The target is ribonuclease Z from a Flavobacteriales bacterium.

Target sequence: MKIEHSENFVIVKKDTNQLENFIISLETKINNQLRDKNMIIDLLDFSELTSDLLKLFLKLIVICQKSNNSFVIVNNHINLNEVSDEMMVVPTIQEAKDIVEMEIIERELGM

Starting nanobody, numbered sequentially along its chain: EVQLVESGGGLVQAGGSLRLSCVASGITFGNGINAWYRQPPGNERDWVATIYDDITVYADSVKGRFTVSRDNAKNTLYLQMNSLEPEDTATYYCWDNYNEIWGQGTLVTVSS

All structures and outcomes here are computed predictions, and none has been tested by experiment.

## Variant 1

What happens when the nanobody takes I55W and V57I in CDR2, with E100L in CDR3?

Prediction: The variant ranks lower than the start, which is kept. The changes add hydrophobic surface, but neither design has a reliable position on the target, so contacts cannot explain the drop.

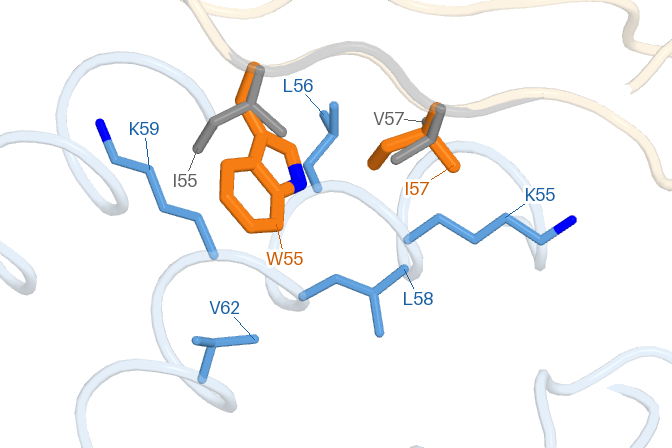
V57I and I55W near target K55, L56 and L58, with the old binder overlaid on the new pose (old side chains gray, new ones orange, target residues blue). The close-ups each come from a single predicted structure, whose polar contacts are dashed; the text counts only contacts that most of the models share.

## Variant 2

How does the starting design respond to W95Y in CDR3?

Prediction: It ranks higher and becomes the best design so far. The nanobody now has a defined pose against the target's helices. Tyrosine is smaller and more polar than tryptophan, but Y95 makes no consistent target contact, leaving the cause unclear.

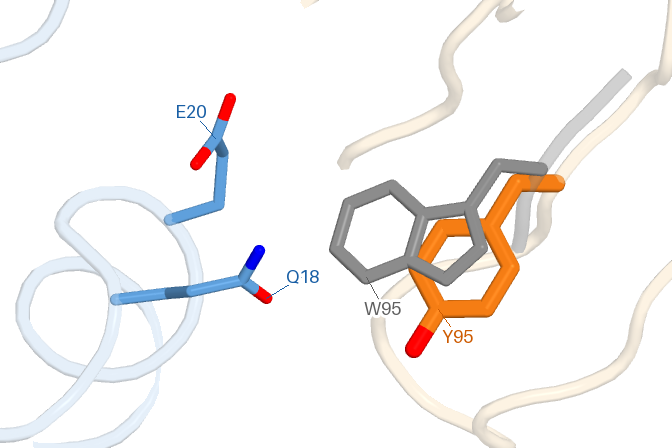
W95Y beside target Q18 and E20.

## Variant 3

What comes of Y52L and Y58Q in CDR2, together with N97R in CDR3?

Prediction: This combination ranks far lower and is dropped. Beforehand, binder Y52 rests against target I23, L56 and K59 and hydrogen-bonds to E27, binder Y58 grazes target D52, and binder N97 meets target E20. Afterward, no dependable pose remains. Losing the ring at 52 may matter, but the effects cannot be separated.

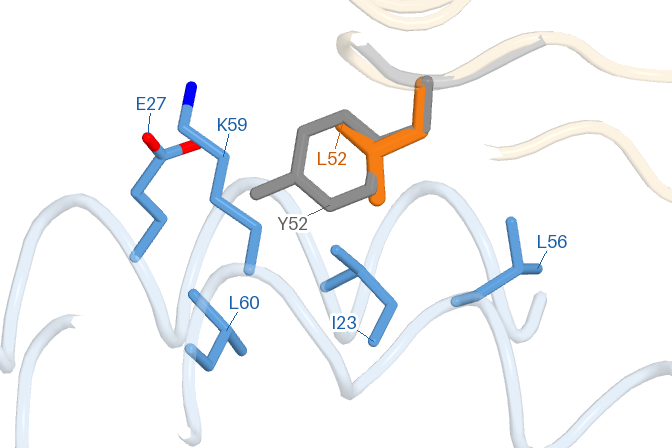
Y52L overlaid on the earlier pose, near target I23, E27, L56 and K59.

## Variant 4

Where do N31I and I33F in CDR1, plus T50K in CDR2, leave the design?

Prediction: It ranks about the same, so the changes are not kept. Binder K50 replaces a hydrogen bond to target E20 with a salt bridge. Binder F33 retains contact with target E20, I23 and I24 and adds L56, while position 31 still has no regular partner. Binder Y52, however, loses target L56 and K59 as it gains I24. Gains and losses may cancel.

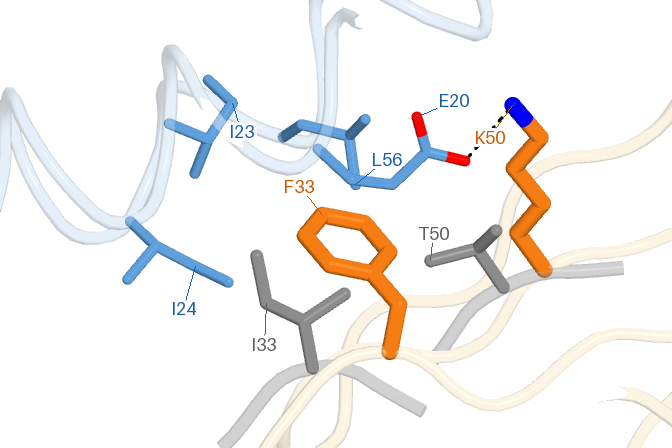
I33F and T50K with target E20, I23, I24 and L56.

## Variant 5

What about one change in each CDR: I33T, V57I and Y98L?

Prediction: The variant ranks far lower and cannot be placed reliably. In the best design so far, binder I33 touches target E20, I23 and I24, binder V57 touches target L53, K55 and L56, and binder Y98 touches target I24. Reshaping these largely hydrophobic contacts together may spoil the fit.

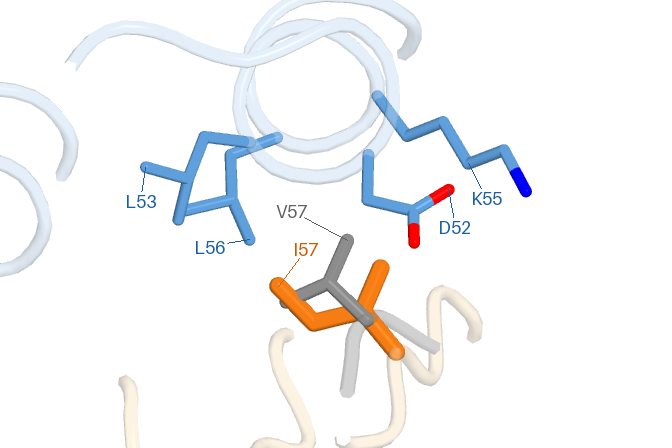
V57I among target D52, L53, K55 and L56.

## Variant 6

What does Y52Q in CDR2 do alone?

Prediction: With glutamine, the design ranks far lower and its pose becomes uncertain. Glutamine could in principle hydrogen-bond to target E27, but it lacks the broad ring that covers target I23, L56 and K59. That coverage is probably important.

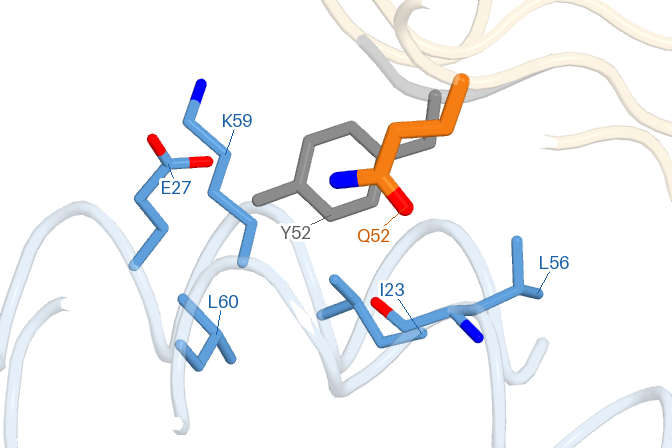
Y52Q facing target I23, E27, L56 and K59.

## Variant 7

How does Y52W fare at the same CDR2 position?

Prediction: It also ranks far lower, so Y52 stays. Tryptophan is aromatic, but has a different shape and lacks the hydroxyl that tyrosine can offer target E27. It may fit poorly among the present binder neighbors, although there is no trustworthy pose to confirm this.

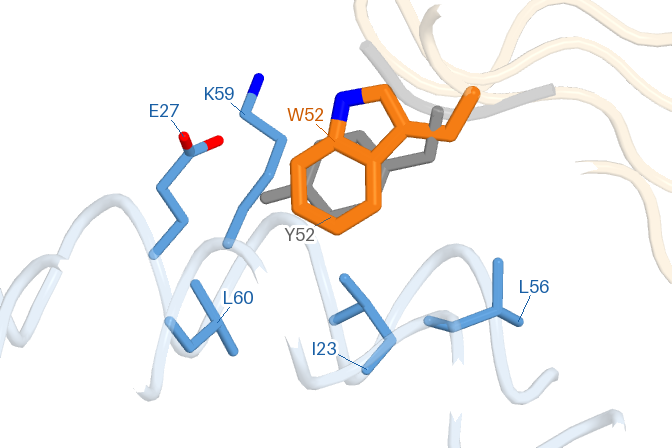
Y52W near target I23, E27, L56 and K59.

## Variant 8

What is the effect of T50K in CDR2 by itself?

Prediction: The variant ranks far higher, and T50K joins W95Y in the best design so far. Threonine offers target E20 only a hydrogen bond. Lysine forms a salt bridge with it and lies against both E20 and target L53, so its charge and length probably both help.

Binder Y37, in the framework, also gains a hydrogen bond to target E20, and binder N97 gains one to that residue's backbone. Target I24 now meets binder Y52 instead of Y98. In variant 4, the accompanying CDR1 changes apparently offset the benefit of lysine.

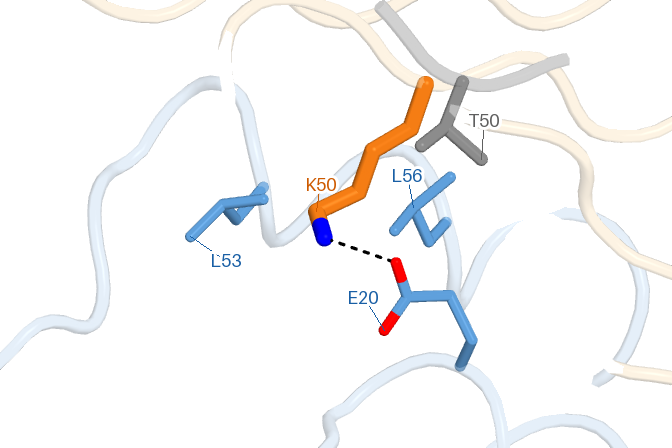
T50K with target E20, L53 and L56.

## Variant 9

What follows from Y52L and Y58V in CDR2, with Y95G in CDR3?

Prediction: The result ranks far lower and has no settled pose. Before the changes, binder Y52 spans both target helices, binder Y58 makes a backbone hydrogen bond to target D52, and binder Y95 touches target Q18 and E20, hydrogen-bonding to Q18. Removing three rings probably takes away too much contact surface.

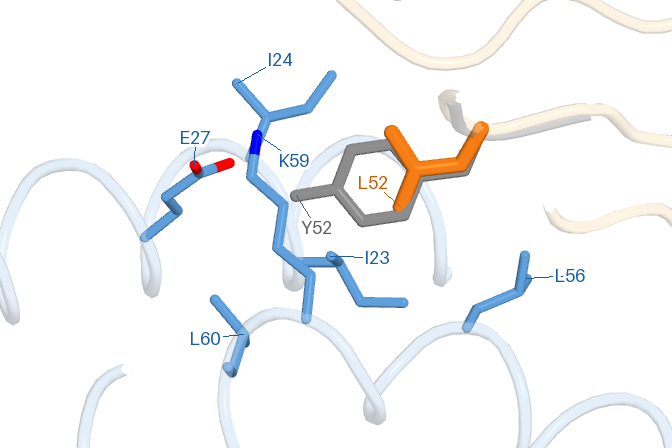
Y52L beside target I23, I24, E27, L56 and K59.

## Variant 10

Which way does E100Y in CDR3 move the design?

Prediction: It ranks lower, so E100 stays. The glutamate has no lasting target contact, whereas tyrosine reaches target N21. The contacts do not explain the decline, but they show that an added contact need not improve a design.

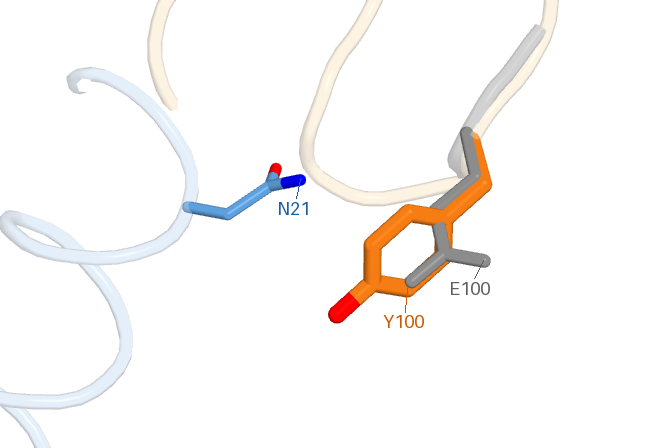
E100Y next to target N21.

## Variant 11

How do I55T in CDR2 and Y95N and N97D in CDR3 work together?

Prediction: They rank far lower, leaving the nanobody's placement unresolved. Binder I55 originally leans on target K55 and L58, binder Y95 on target Q18 and E20, and binder N97 hydrogen-bonds to target N21 and the E20 backbone. Smaller side chains at 55 and 95 may lose packing, and aspartate at 97 may repel target E20.

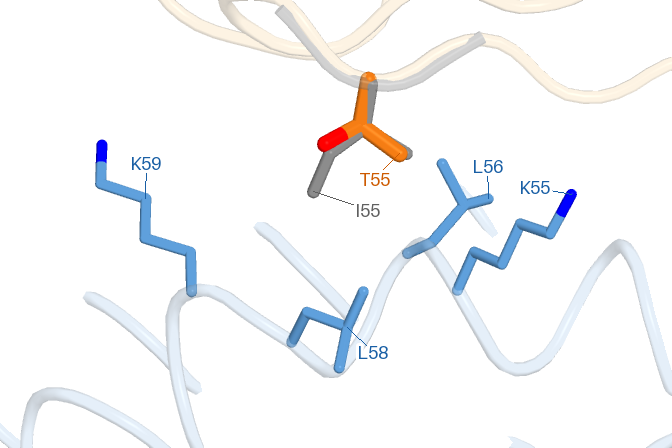
I55T superimposed on the earlier pose, near target K55, L56, L58 and K59.

## Variant 12

What if Y52Q and Y58G in CDR2 accompany Y95W in CDR3?

Prediction: This variant ranks far lower, with no clear pose. It repeats the unfavorable glutamine at 52 and undoes the favorable change at 95. Glycine at 58 could also loosen the backbone where it bonds to target D52, though each change's share is unknown.

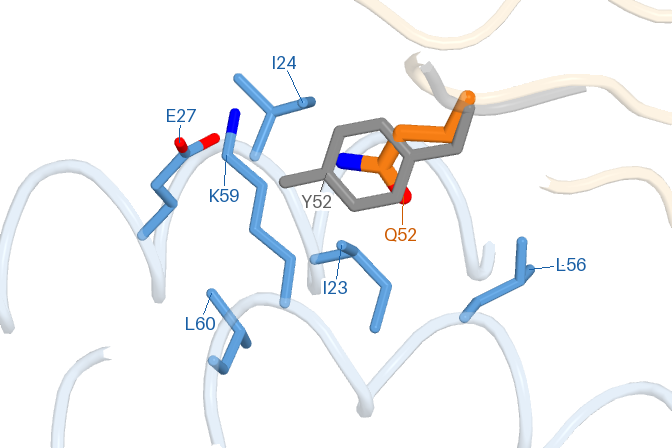
Y52Q placed on the earlier pose, with target I23, I24, E27, L56 and K59.

## Variant 13

Where does the design land with N31D and G32S in CDR1 and Y95G in CDR3?

Prediction: It ranks lower and is set aside. Binder position 31 remains without a stable partner, and 32 still only brushes target I24. Glycine at 95 gives up the contacts with target Q18 and E20, and binder N97 loses both its hydrogen bonds to the target. These losses seem to outweigh new packing by binder I55 and Y98.

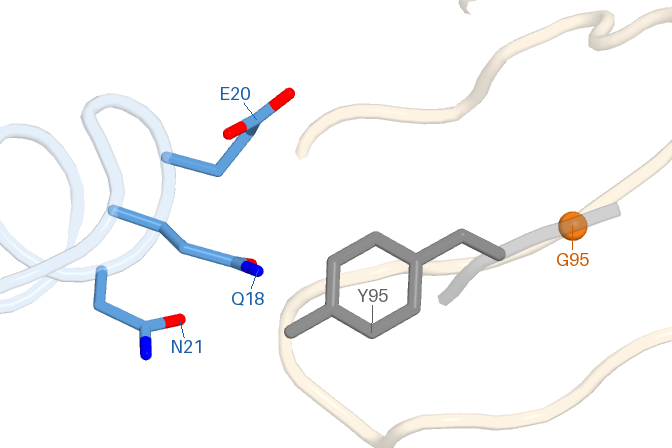
Y95G near target Q18, E20 and N21.

## Variant 14

What results from Y52W in CDR2 alongside N97T and Y98P in CDR3?

Prediction: The combination ranks far higher, and all three changes are carried forward. Binder W52 keeps the contacts with target I23, I24, L56 and K59, and rests against E27 in place of the hydrogen bond. Binder T97 still touches target E20 but lacks asparagine's hydrogen bonds. Binder P98 skims target I24, where Y98 no longer has a persistent contact.

Elsewhere, binder Y95 gains a hydrogen bond to target N21, and binder E100 and Y37 settle against target N21 and E20, respectively. Since Y52W alone ranks far lower in variant 7, tryptophan presumably depends on K50, the new CDR3 residues or both. No single change can take the credit.

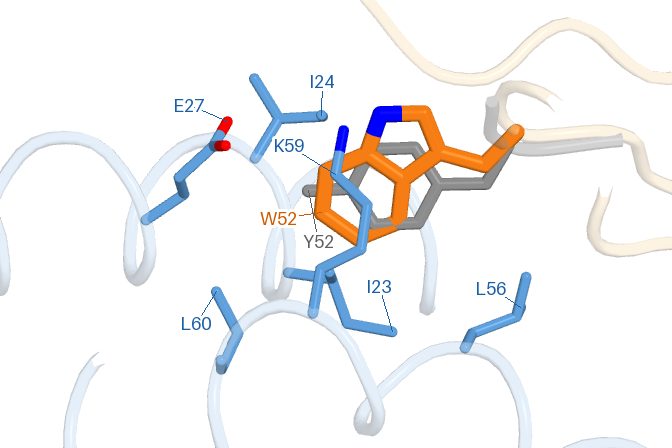
Y52W among target I23, I24, E27, L56 and K59.

## Variant 15

How does the design take K50T, D53E and I55Y, all in CDR2?

Prediction: It ranks far lower, and the changes are discarded. Threonine at 50 loses the salt bridge to target E20 and the contact with L53, retaining only L56. Binder E53 preserves a salt bridge to target K59 but brings its negative charge near target E27. Binder position 55 shifts from target K55 to K59. The lost salt bridge is a likely cause, consistent with variant 8, and repulsion may add to it.

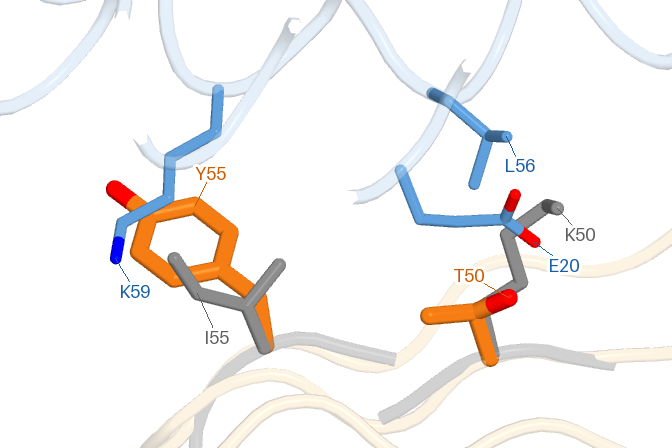
K50T and I55Y near target E20, L56 and K59, with the old binder overlaid on the new pose.

## Variant 16

What do Y58G in CDR2 and T97K and E100N in CDR3 produce?

Prediction: The variant ranks far lower and lacks a convincing pose. The replaced residues contact target D52, E20 and N21, respectively. Lysine might seem suited to E20, but binder K50 already pairs with that charge. Crowding there or extra flexibility at 58 could be responsible.

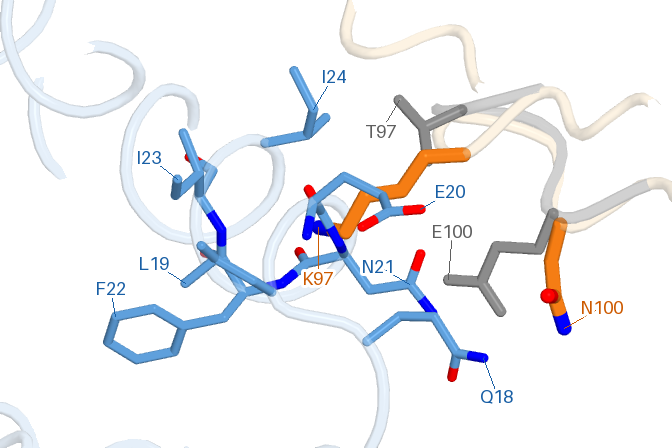
T97K and E100N overlaid on the earlier pose, beside target Q18 through I24.

## Variant 17

What difference does T97V in CDR3 make?

Prediction: Valine ranks far lower, so threonine stays. The two are similar in size, and V97 keeps contact with target E20 while adding N21. Yet binder Y37 and Y95 lose their packing against target E20, binder I33 loses target I23, and binder K63 approaches the like charge of target K55. Threonine's hydroxyl may suit this polar patch better than a methyl group, even without a direct hydrogen bond to the target.

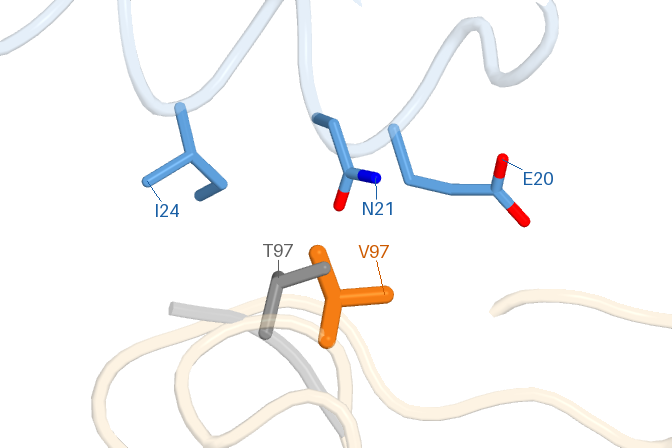
T97V with target E20, N21 and I24.

## What the predictions favor

The best design overall is variant 14, which carries T50K, Y52W, W95Y, N97T and Y98P. It ranks far higher than the start and has a confidently predicted interface.

Final sequence: EVQLVESGGGLVQAGGSLRLSCVASGITFGNGINAWYRQPPGNERDWVAKIWDDITVYADSVKGRFTVSRDNAKNTLYLQMNSLEPEDTATYYCYDTPNEIWGQGTLVTVSS

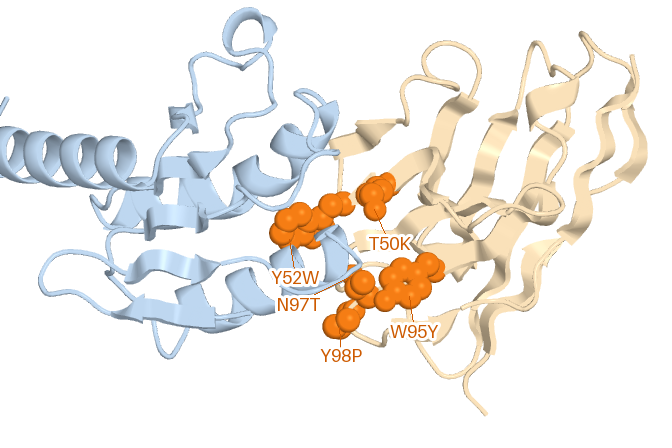
The whole final complex, with the target pale blue, the binder pale orange and side chains that differ from the start as orange spheres.

The predictions favor a binder that surrounds target E20. Lysine at binder position 50 supplies the salt bridge, framework Y37 adds a hydrogen bond, and I33, Y95 and T97 pack alongside. Tyrosine at 95 also reaches target Q18 and N21, while 97 favors a small polar side chain.

The hydrophobic patch of target I23, I24 and L56 favors an aromatic ring at binder position 52: tyrosine, or tryptophan in the company of K50, T97 and P98. Hydrophobic binder residues W47, I55 and V57 cover target L53, K55 and L56. Around them, binder D53 pairs with target K59, while binder K63 and the Y58 backbone hold target D52.

The predictions disfavor removing the ring at 52, losing the lysine at 50 or the tyrosine at 95, and placing valine at 97 or tyrosine at 100. Extra negative charge near target E20 or E27 also looks unfavorable, though that evidence comes only from combined changes.